# Substitution by substitution: a nanobody against a YggU family protein

The target is a YggU family protein from the Parcubacteria group.

Target sequence: MYIKVEVLAGAKEESVEKTGCDSFVISVREKAEQNSANRRILELIRTEFGGRGVVVKIISGHHSPRKILSVEKPPPRRPAEEARKNPPEKRDLK

Starting nanobody, numbered sequentially along the chain: QVQLVESGGGLVQAGGSLRLSCAASGRTDSIAAMGWFRQAPGKEREFVAAIRLISGRTYYADSVKGRFTISRDNAKNTVYLQMNSLKPEDTAVYYCAARSHMTGSYSNEEYYDYWGQGTQVTVSS

Predicted starting complex, target first:
């Protein structure tokens, strides 16, 4: 999925605010000319979308305050149904 | 312009259960999280529970942990508070609240932008 982000770099405090169904305003302490600002933005968005296994990439606006990011969540965990050698009762899916 | 409408309050005996609902309407696109606060007569309003709508991560006050469960139905813009093992000290007006800020403490009412009118929960002994 794609999200729109407006970045306020060099802010006194960090924040993330949702402004629409796919839009956010992010404040980071890192300055705009630092590569660390983009890295921190990706980390904040990854956390807000569930953390573990979430992949966030900048699609456009690497050097712009207005960016488009891709957010890909990990696939749902599935039982190994096709490879089962024994009846399902030997498998705890809880 | 977000409206929050609570329902499900009422009178219940101690040890009983009750389920509160909060439906959001209006410009709900900016809502990032919803939660519940409560206020007993003569006391300050206190945090009960919250849920992040995108991730589903939940937060609970220590006094309700293990007894209350917050859940969401994003398709209906609705959150629920399942209250089990109710005690007389749970008697309060329960307020639904919503916020656009995704950072900061979820127990801090200052971060909540929209509030419902409240629903009374009374637990008799």
């Amino acid at each position: 999925m794609y999200i729109k982000v407006e970045v306020l770099a060099g802010a006194k405090e960090e924040s993330v605010e949702k402004t629409g169904c796919d839009s956010f305003v992010i404040s980071v302490r890192e300055k705009a000319e630092q590569n660390s600002a983009n890295r921190r933005i990706l980390e904040l968005i990854r956390t807000e979308f569930g953390g573990r296994g979430v992949v966030v990439k900048i699609i456009s606006g690497h050097h712009s305050p207005r960016k488009i990011l891709s957010v890909e969540k990990p696939p749902p965990r599935r039982p190994a149904e096709e490879a089962r050698k024994n009846p399902p009762e030997k498998r705890d899916l809880k | 312009q977000v409206q929050l409408v609570e329902s499900g309050g009422g009178l219940v005996q101690a040890g009983g259960s009750l389920r509160l609902s909060c439906a959001a309407s209006g410009r709900t696109d900016s809502i990032a999280a919803m939660g519940w606060f409560r206020q007993a007569p003569g006391k300050e309003r206190e945090f009960v529970a919250a849920i992040r709508l995108i991730s589903g991560r939940t937060y609970y006050a220590d006094s309700v942990k293990g007894r209350f469960t917050i859940s969401r139905d994003n398709a209906k813009n609705t959150v629920y508070l399942q209250m089990n093992s109710l005690k007389p000290e749970d008697t309060a007006v329960y307020y639904c609240a919503a916020r656009s800020h995704m950072t900061g403490s979820y127990s801090n009412e200052e971060y909540y932008d929209y509030w419902g009118q409240g629903t009374q929960v009374t637990v008799s002994s």

Every structure and binding outcome here is a computer prediction, not a measurement.

## Step 1: I31→Y

Replacing I31 in the nanobody's CDR1 loop with tyrosine is predicted to impair binding. The isoleucine only grazes target K18, and the tyrosine does no more, while the nanobody shifts on the target. The larger ring may disturb the loop without offering a useful contact in return. The starting design remains the running best.

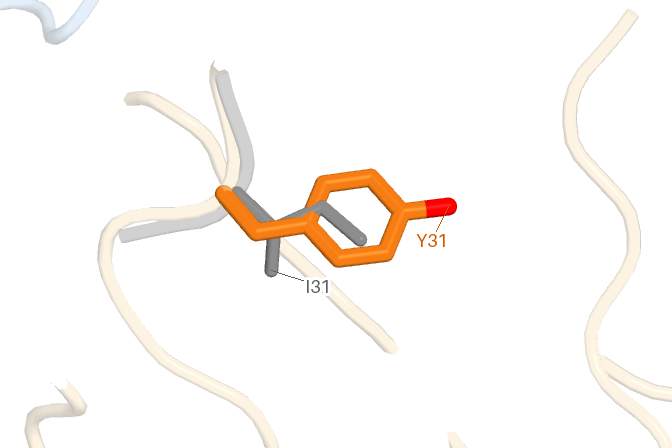
I31→Y, with the old side chain in gray and the new one in orange; target residues, blue in these close-ups, are too distant to be drawn here. Only one of the repeated predictions is pictured each time, with dashes for its possible hydrogen bonds; the discussion ignores those that don't recur across predictions.

## Step 2: R52→Y

With R52→Y in CDR2, computed binding goes down sharply. The arginine forms a salt bridge with E48 on a target helix, and the tyrosine variant has no reliably predicted position on the target. Tyrosine can donate a hydrogen bond but has no positive charge, so losing the ion pair is the likely cause. R52 stays.

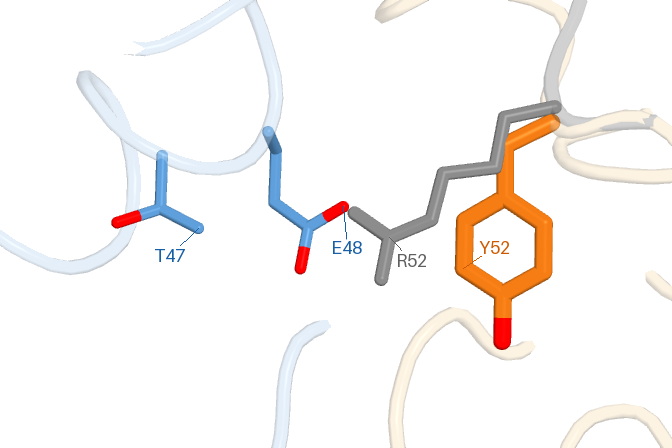
R52→Y laid onto the earlier design's pose, beside target T47 and E48.

## Step 3: S30→I and M102→E

Together, S30→I in CDR1 and M102→E in CDR3 score far below the running best and are dropped. Beforehand, S30 rests against target T19, while M102 makes a backbone-to-backbone hydrogen bond with target V16 and lies against V16, F24 and E48. Afterward, no convincing complex emerges. A glutamate could repel the target's E48, though this step cannot separate the two substitutions.

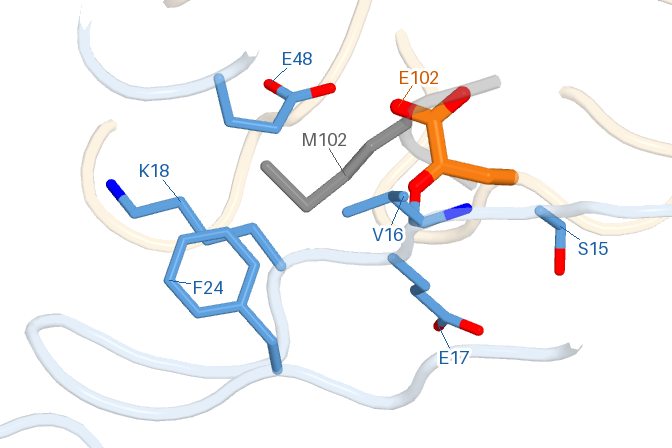
M102→E among target residues including V16, F24 and E48.

## Step 4: A33→G

Trimming A33 in CDR1 to glycine is predicted to improve binding. Neither residue makes a lasting contact with the target, so the contacts do not explain the gain. Glycine allows backbone angles that alanine disfavors and might help the loop settle, but that is conjecture. A33→G is carried forward in the new running best.

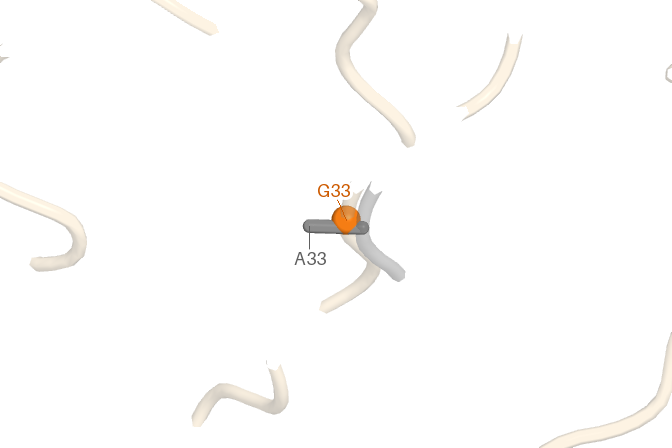
A33→G, with no target residue near enough to be drawn.

## Step 5: T103→S

The CDR3 substitution T103→S underperforms in silico. Threonine sits against target S15 and V16 and hydrogen-bonds to the V16 backbone. Serine keeps that bond and the S15 contact, and adds a backbone-to-backbone bond with V16, but loses the packing against that valine. Threonine's extra methyl group appears to matter more than the added bond, and T103 is retained.

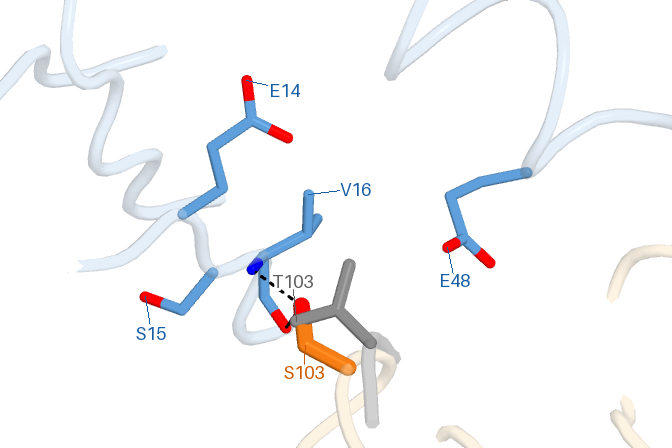
T103→S beside target E14, S15, V16 and E48.

## Step 6: S30→I and I54→P

Pairing S30→I with I54→P in CDR2 is predicted to be damaging. I30 touches target T19 as serine does, and nanobody R27 gains a hydrogen bond to the T19 backbone. However, where I54 nestles against target K18, F24 and F49, proline merely brushes E48. Leaving that largely hydrophobic patch uncovered is the more plausible cost, though neither substitution is tested alone. The running best is unchanged.

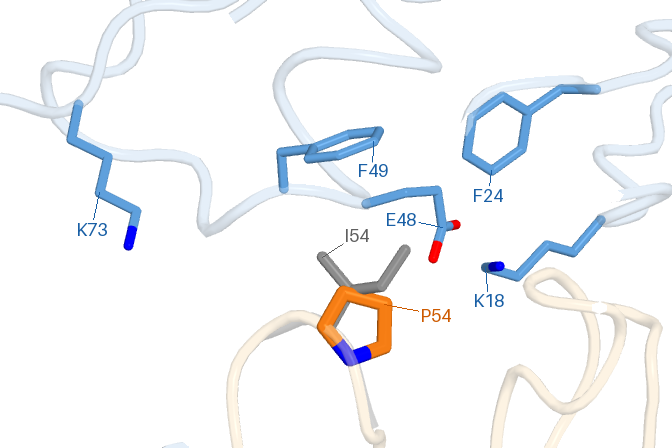
I54→P with target K18, F24, E48, F49 and K73.

## Step 7: D29→I and T103→S

Computed binding falls steeply when D29→I in CDR1 accompanies T103→S, and neither is kept. In the running best, D29 has a backbone hydrogen bond to target K18 and lies against G20 and C21, while T103 engages S15 and V16. The variant cannot be placed with any certainty. Since T103→S alone costs less, D29→I seems to add to the damage, perhaps because a branched hydrophobic residue fits poorly where the target strand turns into a loop.

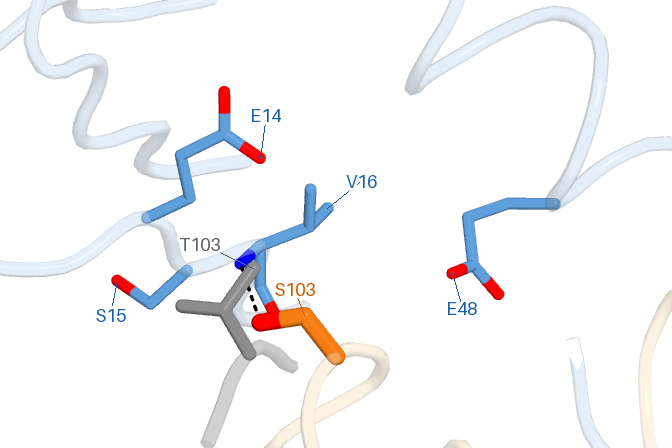
T103→S near target E14, S15, V16 and E48.

## Step 8: A32→W and S100→W

A design with A32→W in CDR1 and S100→W in CDR3 scores far below the running best. A32 normally sits against target K18. S100 touches and hydrogen-bonds to target E17, and pairs its backbone with that of K18. With two tryptophans there is no dependable binding arrangement. Either ring could hold the nanobody too far from the target strand for the backbones to meet. Both substitutions are discarded.

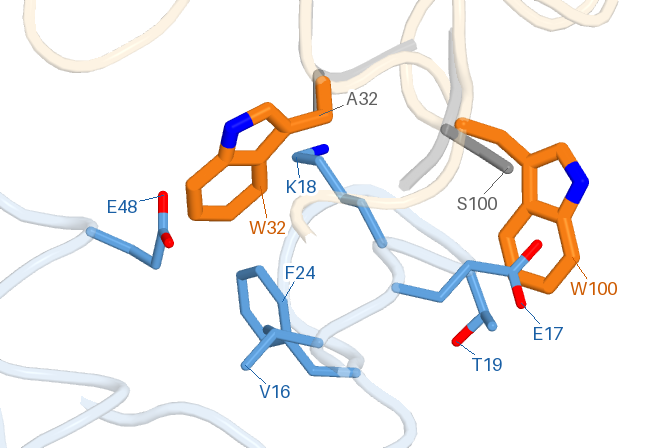
S100→W and A32→W laid onto the earlier design's pose, with target residues including E17, K18 and T19.

## Step 9: S30→T and S100→I

The combination of S30→T and S100→I is predicted to impair binding severely, so the running best stands. T30 preserves the contact with target T19. I100 still touches target E17 and keeps the backbone bond with K18, but has no hydroxyl to hydrogen-bond with E17. The nanobody also moves, and its T103 loses the bond to the target's V16 backbone. These losses point toward position 100, without clearing T30.

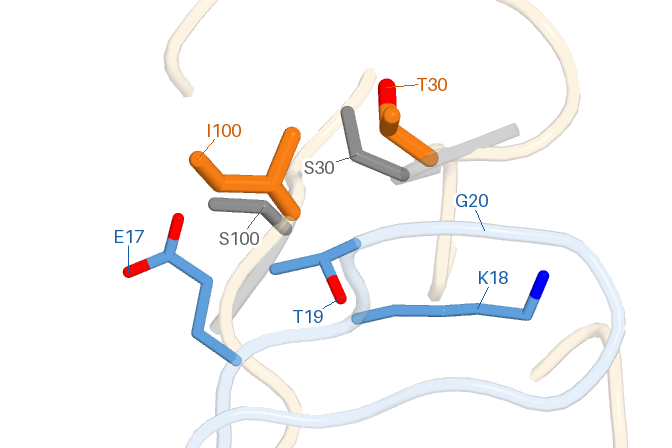
S100→I and S30→T, with the old nanobody laid onto the new pose beside target E17, K18, T19 and G20.

## Step 10: A32→V

On its own, A32→V sends computed binding far down. Alanine fits against target K18, whereas the valine variant yields no trustworthy complex. Valine adds only two methyl groups, which suggests very little spare room, whether against the target or within the loop. Such crowding would also fit the tryptophan result in step 8. A32 stays.

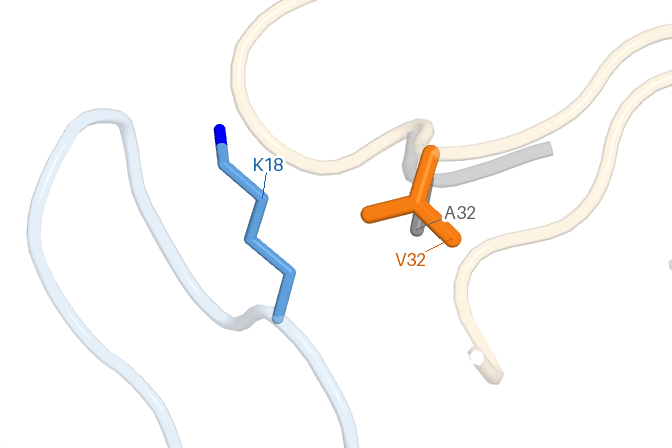
A32→V next to target K18.

## Step 11: M102→S

Changing M102 in CDR3 to serine is predicted to be advantageous. The backbone bond with target V16 survives, while methionine's packing against V16, F24 and E48 gives way to a hydrogen bond with E48. Elsewhere, nanobody I54 gains contact with target E48, and nanobody S100 stops packing against target E17 but still hydrogen-bonds to it.

A small hydrogen-bond donor appears to suit the acidic E48 better than a long nonpolar chain does, consistent with the repulsion suspected for glutamate in step 3. M102→S joins A33→G in the running best.

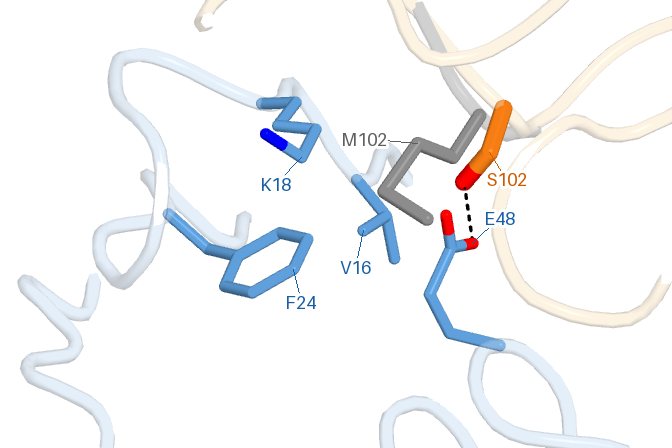
M102→S with target V16, K18, F24 and E48.

## Step 12: S30→T and I54→S

The pair S30→T and I54→S underperforms by a wide margin in silico and is set aside. T30 again touches target T19. S54 hydrogen-bonds to target E48, makes a backbone hydrogen bond to K73 and stays against E48 and F49, but loses isoleucine's contacts with K18 and F24. The new polar bonds may be poor compensation for that packing, although T30 could share the blame.

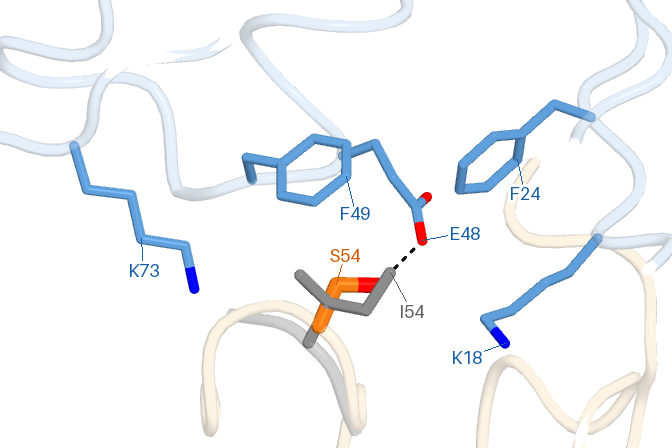
I54→S among target K18, F24, E48, F49 and K73.

## Step 13: S30→I and H101→L

Computed binding goes up when S30→I is combined with H101→L in CDR3. I30 maintains the contact with target T19. H101 leans on target E17, whereas leucine only skims S15, V16 and E17, and the neighboring nanobody S100 regains its packing against E17.

Leucine may let S100 settle closer, or isoleucine may cover T19 better, but neither can be credited alone. Both enter the running best.

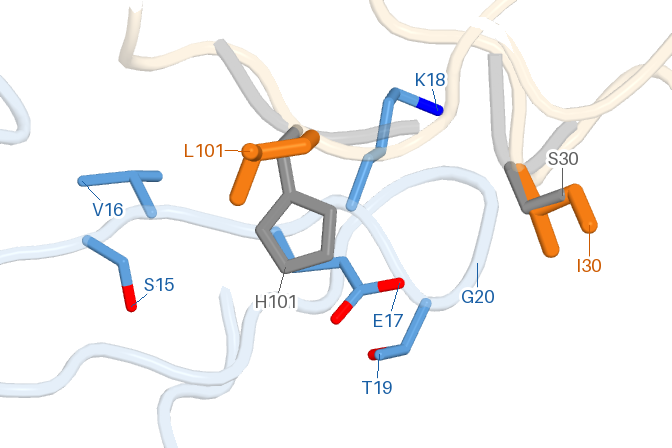
S30→I and H101→L along target residues S15 through G20.

## Step 14: S100→D

The single substitution S100→D is predicted to be highly damaging. Serine hydrogen-bonds to target E17, rests against it and pairs backbones with K18; with aspartate, the nanobody has no well-defined placement. The likely reason is that a hydrogen-bond donor becomes a negative charge facing another negative charge. S100 is retained.

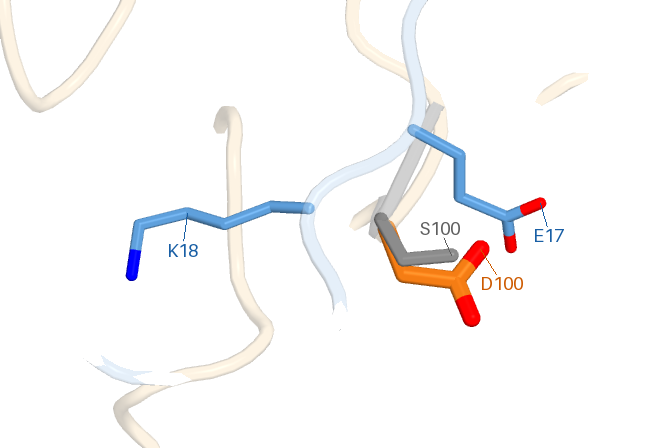
S100→D laid onto the earlier design's pose, beside target E17 and K18.

## Step 15: T103→Y

With T103→Y, the design scores below the running best. Tyrosine still touches target S15 and V16, reaches L44, and both contacts and hydrogen-bonds to E14. A backbone-to-backbone bond with V16 replaces threonine's bond to that residue, and nanobody S102 gains a bond to the V16 backbone too.

The contacts alone do not explain the decline. The nanobody shifts, however, so making room for the ring may compromise the overall fit. T103 stays.

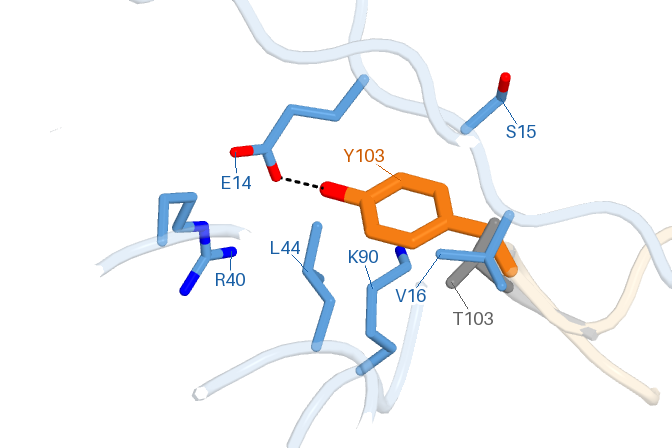
T103→Y, with the old nanobody laid onto the new pose, near target residues including E14, S15, V16 and L44.

## Step 16: I30→T and I54→R

Introducing I30→T with I54→R is predicted to impair binding greatly, and neither is adopted. In the running best, I30 meets target T19 and I54 covers target K18, F24, E48 and F49. The variant's position is too uncertain to assign contacts. Arginine could in principle pair with E48, but its long, charged side chain probably fits badly against the two phenylalanines. The contribution of T30 is unresolved.

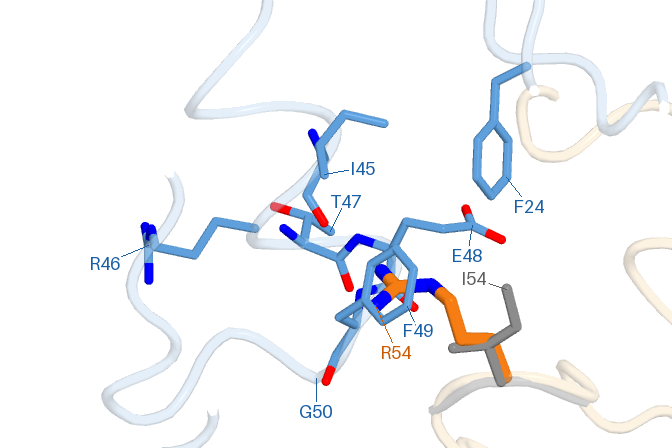
I54→R laid onto the earlier design's pose, with target residues including F24, E48 and F49.

## Step 17: I30→V and I54→K

The variant carrying I30→V and I54→K scores far below the running best and is not kept. No credible complex remains to compare with the two isoleucines' contacts. Valine is a conservative replacement beside target T19, so suspicion falls mainly on lysine, which would bring a charge to the patch around target F24 and F49. That reading fits the other replacements at position 54, though none was made alone.

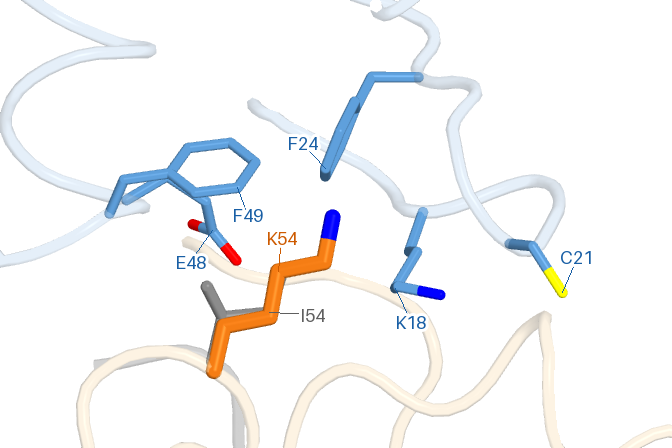
I54→K laid onto the earlier design's pose, with target K18, C21, F24, E48 and F49.

## The resulting design: S30→I, A33→G, H101→L and M102→S

The best design overall carries these four substitutions. It far outperforms the starting nanobody in silico, and its interface is predicted with confidence.

Final sequence: QVQLVESGGGLVQAGGSLRLSCAASGRTDIIAGMGWFRQAPGKEREFVAAIRLISGRTYYADSVKGRFTISRDNAKNTVYLQMNSLKPEDTAVYYCAARSLSTGSYSNEEYYDYWGQGTQVTVSS

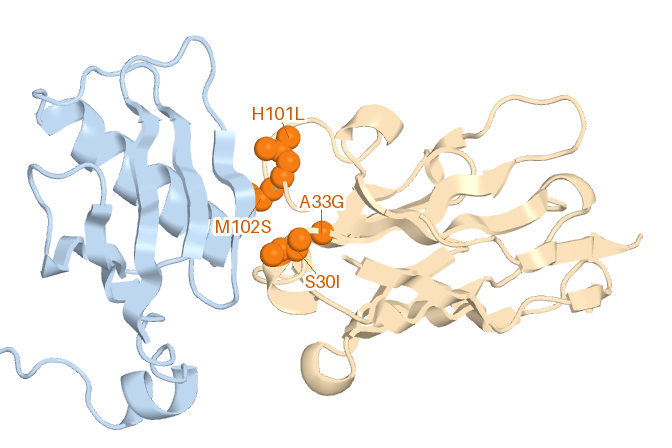
The whole final complex, with the target in pale blue, the nanobody in pale orange and the side chains that differ from the start as orange spheres.

## What this target wants from a binder

The predictions favor a binder that lies closely along the target strand from S15 to G20, with backbone hydrogen bonds from nanobody positions 29 and 100 to target K18 and from position 102 to target V16. Small hydroxyl-bearing side chains suit CDR3: S100 for target E17, S102 for target E48, and T103 for target S15 and V16. At position 103, both the smaller serine and the larger tyrosine lower computed binding.

In CDR2, the predictions favor a positive charge at R52, opposite target E48, and a hydrophobic I54 against target K18, F24, E48 and F49. Every design with proline, serine, arginine or lysine at position 54 underperforms, though each also changes position 30.

In CDR1, the favored arrangement keeps D29 beside target G20 and C21, a small A32 against target K18, and isoleucine over tyrosine at position 31. Glycine at position 33 helps without any steady target contact, while the evidence for I30 and L101 applies only to the pair.

The clearest things to avoid, by these predictions, are added bulk at position 32, an acidic residue facing target E17 and loss of the R52 salt bridge. Paired substitutions also cast doubt on isoleucine at position 29, bulky residues at 100 and glutamate at 102. Throughout, a close fit to the strand appears to matter more than collecting extra contacts.